# Nanobody edits against a Tox-ART-HYD1 domain-containing protein

The target is a Tox-ART-HYD1 domain-containing protein from Gammaproteobacteria.

Target sequence: MSCTRVRHYTNRKGSTAIKESGMIKAQDNNRFYVELANKKPLNQLEAETKYRIKEGRGRDYVETDVPTELLEWKVNPAYHTKELTVKGDVFLKNPEIIQRK

Starting nanobody, numbered sequentially along the chain: QVQLQESGGGSVQAGGSLKLSCAASGRTFSIKFMGWFRQAPGQDREFVATINSAGNSLYADSVKGRFTISRDNAKNTGYLQMNSLKPEDTAVYYCAASVRFGGWLAEDYDYWGQGTQVTVSS

Modelled complex:
């Protein structure tokens, strides 16, 4: 079983909840949004702009290994951009949780 | 270093309930995950549910809403409450434990019990 290292941007409440629970929970569409952790993390403004996430939700990030078969690129119908998602909830594996400021 | 013993298996009619227990002994303070897997004859071992030391759980889609995993850290015991049982749930159920990581993959678990038979008849 192969794993891929991903990065999930979130706000302080989200990163704290992930740290306490040891898992990232899926959103209403049974997925959560990530980028590949193969490049330098974006700062808050860059992440919020690039991924069109609400102000404050690019502040912190969590890196973790996830099973590669749970990754799926999805096209956002409103903006015609590709978004990388992970299906379902995952427990953290080899995590790095960065709370910035 | 950790030994696991399942109990609570048996035979039940479809729609019925069973509660499995997994007693851990040895260096139990190191257990981060307790999970349940099952194996029907002629099939590979299948993930059922897992729970970490903070009480957060993950379930296979086939059992969501019917099964509940829990643990009592003071007693070093994990539980699997199985409701609305179906003939397709018939299998040997194995308890597993891990000291590092324990998602839905069997290879993530370091310690295994001997298994307990669950049989659901129609």
């Amino acid at each position: 079983m192969s794993c891929t290292r991903v990065r999930h941007y979130t706000n302080r409440k989200g990163s704290t909840a992930i740290k306490e629970s040891g898992m990232i929970k899926a959103q209403d569409n049974n997925r959560f949004y990530v980028e590949l952790a193969n490049k330098k993390p974006l700062n808050q403004l860059e992440a919020e702009t690039k991924y069109r996430i609400k102000e404050g939700r690019g502040r912190d990030y969590v890196e973790t290994d996830v099973p590669t078969e749970l990754l799926e690129w999805k096209v956002n119908p409103a903006y015609h951009t590709k978004e990388l998602t992970v299906k379902g909830d995952v427990f953290l594996k080899n995590p790095e949780i960065i709370q910035r400021k | 270093q950790v030994q696991l013993q399942e109990s609570g298996g048996g035979s039940v009619q479809a729609g019925g309930s069973l509660k499995l227990s997994c007693a851990a002994s040895g260096r139990t303070f190191s257990i981060k995950f307790m999970g349940w897997f099952r194996q029907a004859p002629g099939q590979d071992r299948e993930f059922v549910a897992t729970i970490n030391s903070a009480g957060n759980s993950l379930y296979a889609d086939s059992v969501k809403g019917r099964f509940t995993i829990s643990r009592d850290n003071a007693k070093n015991t994990g539980y699997l409450q199985m409701n609305s049982l179906k003939p397709e749930d018939t299998a040997v159920y194995y308890c597993a434990a891990s000291v590092r990581f324990g998602g839905w993959l069997a290879e993530d678990y370091d310690y295994w019990g001997q298994g307990t038979q669950v049989t659901v008849s129609s």

Every structure here, and every gain, loss or tie, is a computational estimate rather than a measurement.

## Candidate 1: N56Q and L105I

Together, N56Q in CDR2 and L105I in CDR3 come out far behind the starting design in the prediction. Originally, the binder's Asn56 rests against the target's helical Ser21, and Leu105 against the target's Met1. Glutamine lengthens the amide side chain, while isoleucine moves a branch closer to the backbone. The candidate has no reliable pose, and neither edit can be blamed individually.

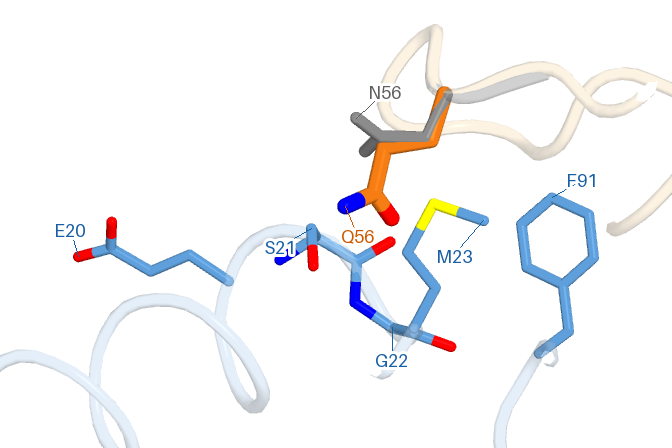
N56Q, overlaid on the earlier pose near the target's Ser21, Met23 and Phe91, with the old side chain gray, the new one orange and target residues blue. Here and below, any dashes link polar atoms that lie close in one sampled model; a bond that most other predictions lack is treated as absent in the text.

## Candidate 2: L58F

L58F in CDR2 is predicted to weaken binding. The binder's Leu58 lies against Asp89 and Phe91 in a target loop, and with phenylalanine the model cannot place the nanobody confidently. Both side chains are hydrophobic, so the likelier issue is shape: a rigid, flat ring may fit this spot less well than a branched aliphatic group.

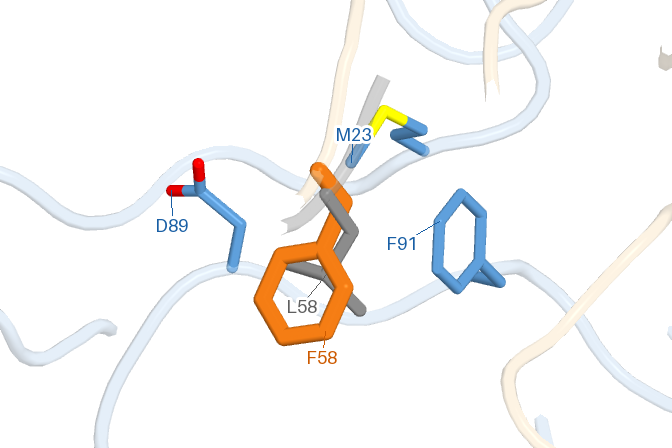
L58F beside the target's Met23, Asp89 and Phe91.

## Candidate 3: T50M and N56L

The CDR2 pair T50M and N56L is predicted to be severely damaging. The binder's Thr50 only grazes the target's Phe91, and Asn56 touches the target's Ser21. Both replacements add nonpolar surface while removing hydrogen-bonding groups, and no dependable binding arrangement emerges. Extra hydrophobicity does not appear to be enough, though the two effects cannot be separated.

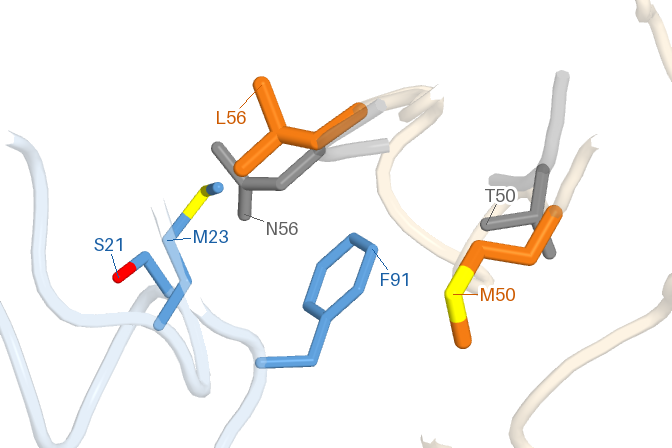
T50M and N56L near the target's Ser21, Met23 and Phe91.

## Candidate 4: N52W

N52W in CDR2 falls far behind in the prediction. The binder's Asn52 does two jobs, hydrogen bonding to the backbone of the target's Ser21 and leaning on the target's Phe91. With tryptophan, the pose becomes uncertain. A bulky indole probably cannot reproduce the short reach and bonding geometry of the amide.

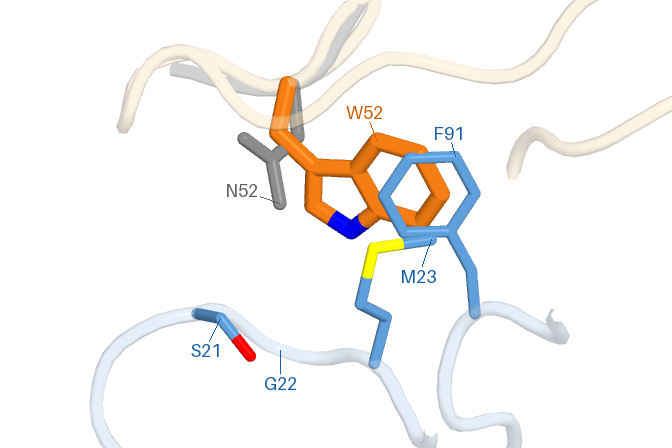
N52W, superimposed on the earlier pose beside the target's Ser21, Gly22, Met23 and Phe91.

## Candidate 5: F101H

In CDR3, F101H is predicted to weaken binding sharply. The binder's Phe101 sits against the target's Phe91 and Lys93, whereas the histidine variant has no trustworthy placement. Histidine keeps a ring, but a smaller and more polar one. That may be a poor match for an aromatic neighbor and a lysine, whose side chain is mostly hydrocarbon.

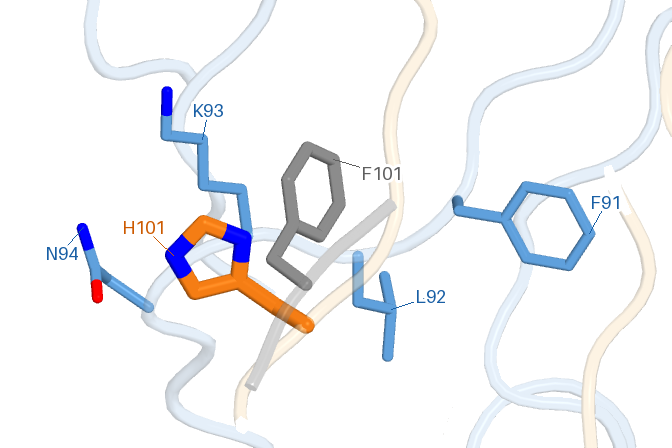
F101H next to the target's Phe91, Leu92, Lys93 and Asn94.

## Candidate 6: W104Y

W104Y in CDR3 is predicted to be tolerated, finishing about level with the starting design. The binder's Trp104 contacts the target's Pro67 and Glu69. Tyrosine keeps Pro67 and trades Glu69 for the helical Leu70, which suggests that the indole itself is dispensable. With no clear gain, the starting sequence remains the working design.

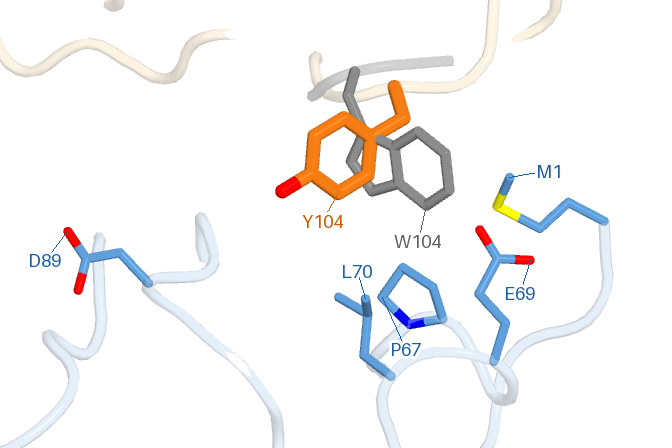
W104Y among the target's Met1, Pro67, Glu69, Leu70 and Asp89.

## Candidate 7: N52H

The prediction puts N52H far behind the working design. No convincing pose replaces the one in which the binder's Asn52 bonds to the target's Ser21 backbone and touches Phe91. Histidine can donate and accept hydrogen bonds, but its ring holds the polar atoms in different places, which may matter when the partner is a relatively fixed backbone group.

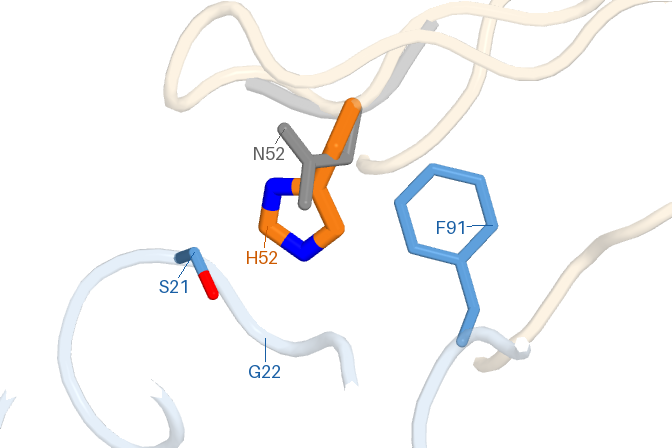
N52H, laid onto the earlier pose near the target's Ser21, Gly22 and Phe91.

## Candidate 8: N52E

N52E is also predicted to be very damaging, and leaves the binding geometry unresolved. Glutamate is longer than the binder's Asn52, carries a negative charge and lacks a side-chain hydrogen-bond donor. Any of these could disrupt the bond to the target's Ser21 backbone, and a carboxylate is an unpromising neighbor for the target's Phe91.

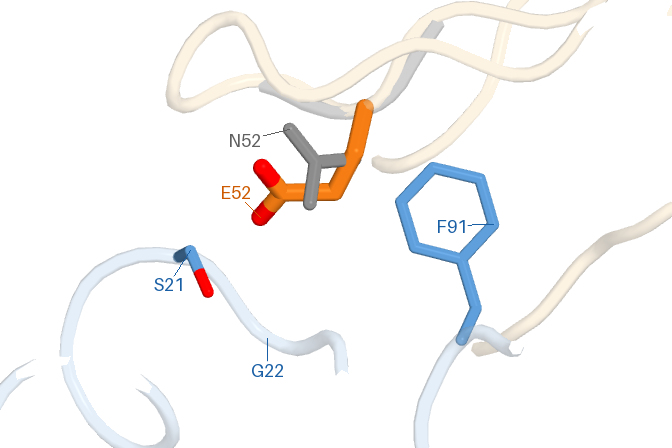
N52E in an overlay on the earlier pose, with the target's Ser21, Gly22 and Phe91.

## Candidate 9: N56D

On its own, N56D is predicted to weaken binding greatly. Aspartate is nearly the same size as the binder's Asn56, which touches the target's Ser21, yet the model no longer settles on a pose. That points to chemistry more than bulk: the new charge or the missing hydrogen-bond donor may be unwelcome at this part of CDR2.

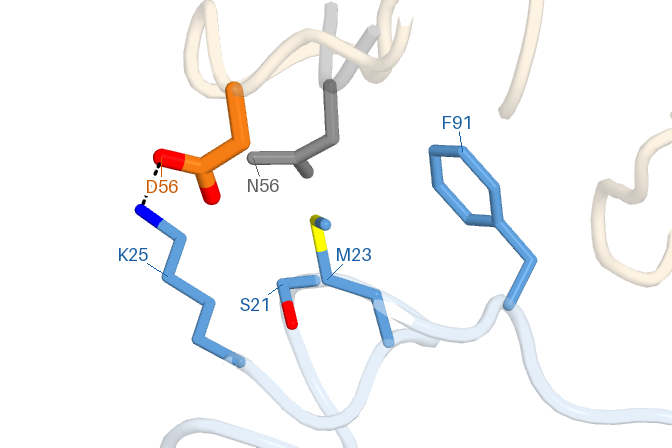
N56D near the target's Ser21, Met23, Lys25 and Phe91.

## Candidate 10: D108E

D108E in CDR3 comes out behind in the prediction. The binder's Asp108 has no consistent target contact in the working design, and the glutamate version cannot be positioned with confidence. The edit keeps the charge and adds just one methylene. The contacts do not explain this loss.

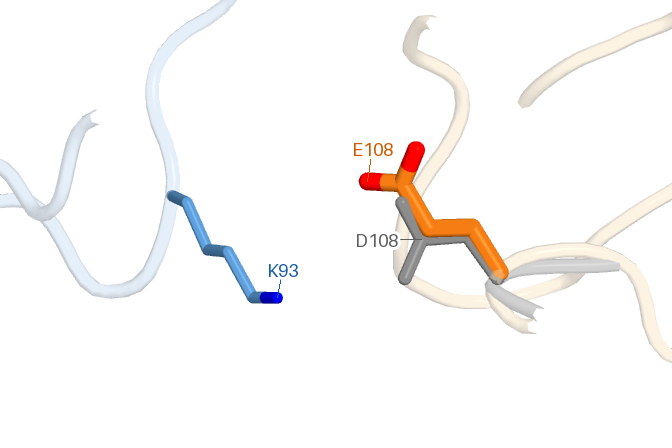
D108E, mapped onto the earlier pose with the target's Lys93.

## Candidate 11: N52Q

N52Q is predicted to weaken binding, though less drastically than the other replacements at this position. Glutamine keeps the amide of the binder's Asn52 but extends it by one carbon, and the pose is again doubtful. The bond to the target's Ser21 backbone and the contact with Phe91 appear to depend on length as well as functional group.

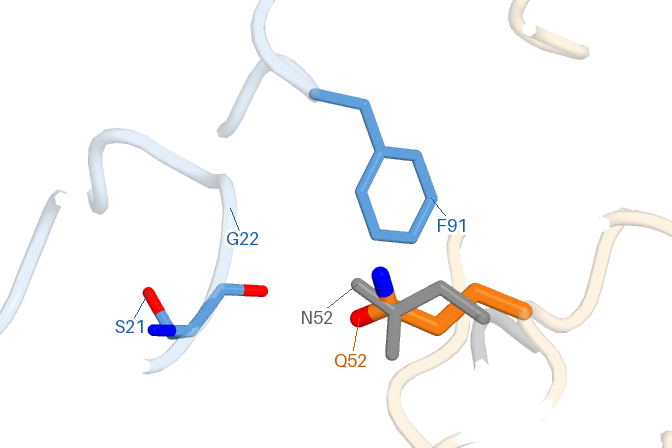
N52Q alongside the target's Ser21, Gly22 and Phe91.

## Candidate 12: F101G

With F101G, predicted binding weakens substantially. Glycine removes the whole side chain that the binder's Phe101 lays against the target's Phe91 and Lys93, and no well-defined complex results. It may also loosen CDR3. Taken with F101H, this suggests that the position needs a sizable nonpolar surface.

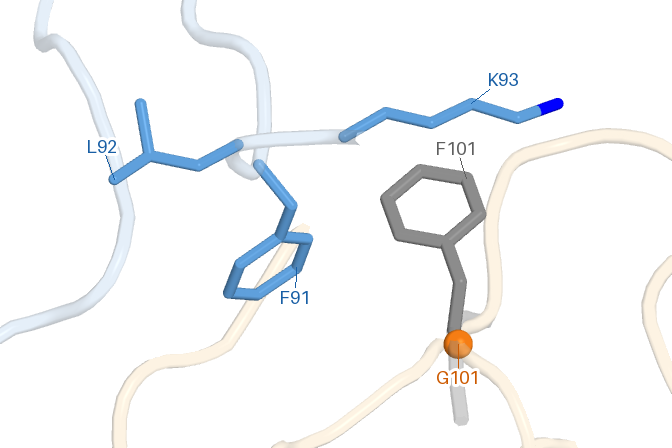
F101G, placed on the earlier pose beside the target's Phe91, Leu92 and Lys93.

## Candidate 13: N56Y

N56Y is predicted to strengthen binding and is carried into the working design. Where the binder's Asn56 touches only the target's Ser21, tyrosine also reaches Met23 and Phe91. The binder's Leu58 picks up Met23 as well. A broad aromatic ring suits methionine and phenylalanine neighbors, and it plausibly bridges these target segments in a way that the smaller side chains tried here cannot.

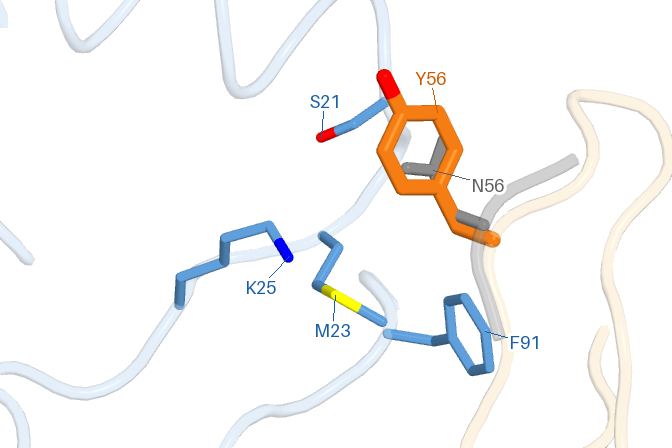
N56Y with the target's Ser21, Met23, Lys25 and Phe91.

## Candidate 14: L58I and F101W

Added to N56Y, the combination of L58I and F101W comes out ahead in the prediction, and both edits join the working design. The binder's Ile58 keeps leucine's contacts with the target's Met23, Asp89 and Phe91. At binder position 101, phenylalanine touches the target's Phe91, Leu92 and Lys93 in the preceding design. Tryptophan gives up Phe91, keeps the other two and extends to Asn94 and Pro95.

Elsewhere in CDR3, Trp104 leaves the target's Pro67 and Glu69 for Leu70 and a hydrogen bond to the Asp89 backbone, while the binder's Leu105 takes up Pro67. Wider coverage by the indole at 101 could contribute, but neither edit is tested alone.

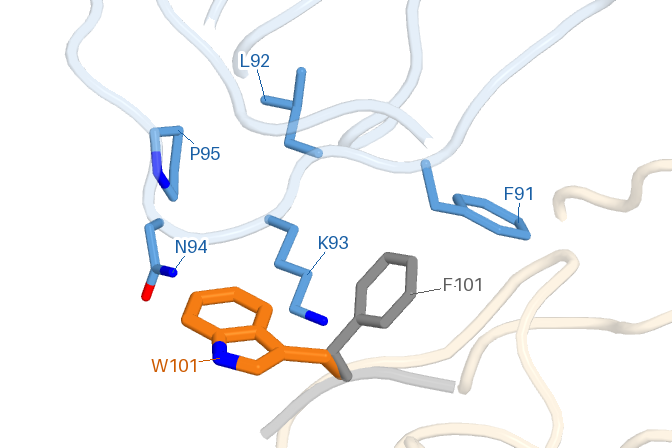
F101W along the target's Phe91, Leu92, Lys93, Asn94 and Pro95.

## Candidate 15: A106V

A106V in CDR3 is predicted to be damaging and is not kept. Neither alanine nor valine makes a lasting target contact here. However, the binder's Trp104 regains the target's Pro67 and loses its hydrogen bond to the Asp89 backbone. The branched valine may act indirectly, by shifting the loop that presents Trp104.

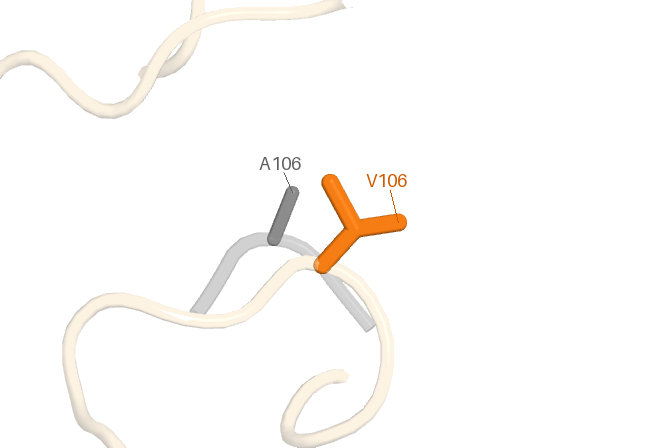
A106V, with no target residue close enough to be drawn.

## Candidate 16: W104R

W104R is predicted to be advantageous and becomes part of the working design. Like tryptophan, the binder's Arg104 contacts the target's Leu70 and hydrogen bonds to the Asp89 backbone. Its long chain and polar tip suit both roles, and its positive charge may favor this acidic neighborhood, although no salt bridge is seen for it.

The contact changes lie elsewhere. The binder's Trp101 gains a hydrogen bond to the target's Asn94, Glu107 gains one to the target's Ser2, and Leu105 lets go of the target's Met1. The benefit may therefore come from how CDR3 settles as a whole.

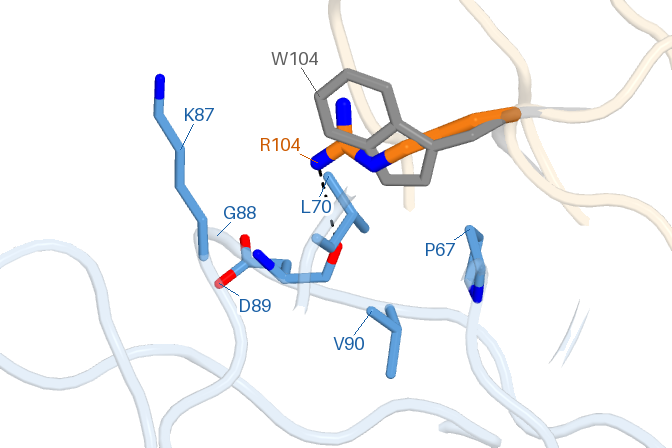
W104R near the target's Pro67, Leu70, Lys87, Gly88, Asp89 and Val90.

## Candidate 17: W101Q and L105P

Paired in CDR3, W101Q and L105P land far behind in the prediction and are discarded. The binder's Trp101 covers the target's Lys93, Asn94 and Pro95 and hydrogen bonds to Asn94, but glutamine retains only Lys93. The binder's Leu105 touches the target's Ser2 and Pro67, whereas proline meets only Met1. The bond from the binder's Glu107 to Ser2 also disappears. Lost ring surface and proline's backbone constraint could both contribute, in unknown shares.

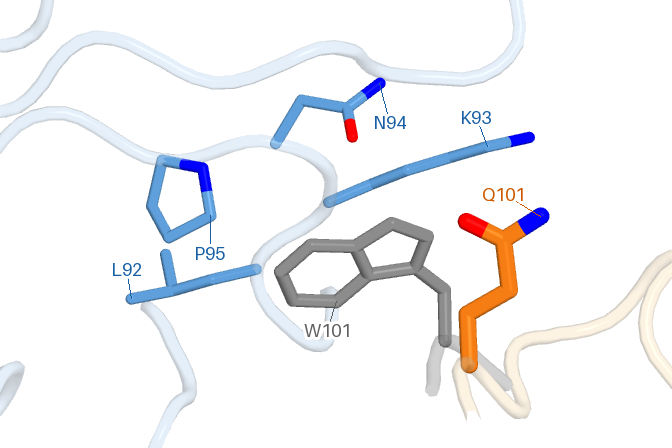
W101Q beside the target's Leu92, Lys93, Asn94 and Pro95.

## The resulting design

The best design overall is candidate 16, carrying N56Y, L58I, F101W and W104R. It comes out far ahead of the start in the prediction, with a confidently modelled interface.

Final nanobody sequence: QVQLQESGGGSVQAGGSLKLSCAASGRTFSIKFMGWFRQAPGQDREFVATINSAGYSIYADSVKGRFTISRDNAKNTGYLQMNSLKPEDTAVYYCAASVRWGGRLAEDYDYWGQGTQVTVSS

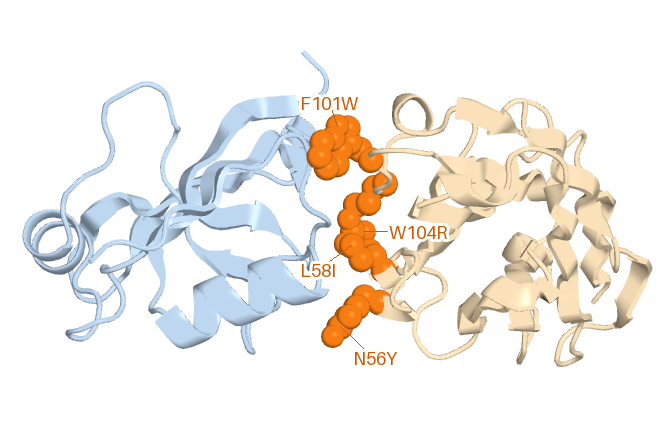
The whole final complex, with the target pale blue, the binder pale orange and side chains that differ from the start as orange spheres.

## What this target wants from a binder

The predictions favor a binder that surrounds the target's Phe91, here with Phe33 from CDR1 and Thr50, Asn52, Tyr56 and Ile58 from CDR2. Position 52 does best as asparagine, whose short amide bonds to the target's Ser21 backbone. Position 56 favors tyrosine, spanning the target's Ser21, Met23 and Phe91, and position 58 suits a branched aliphatic side chain.

In CDR3, the models favor a large, mostly nonpolar ring at 101, with tryptophan covering the target's Lys93 through Pro95. Position 104 accepts aromatics but does best as arginine, reaching the target's Leu70 and Asp89 backbone. The binder's Leu105 and Glu107 engage the target's Ser2, with Leu105 also on Pro67. Two modelled salt bridges, neither probed by editing the final design, join the binder's framework Asp61 to the target's Lys87 and its Asp108 to the target's Lys93.

The predictions argue against larger or charged residues at binder position 52, aspartate at 56, phenylalanine at 58, and histidine or glycine at 101. They also disfavor valine at 106 and glutamate at 108, so even small edits at positions without a steady contact deserve caution.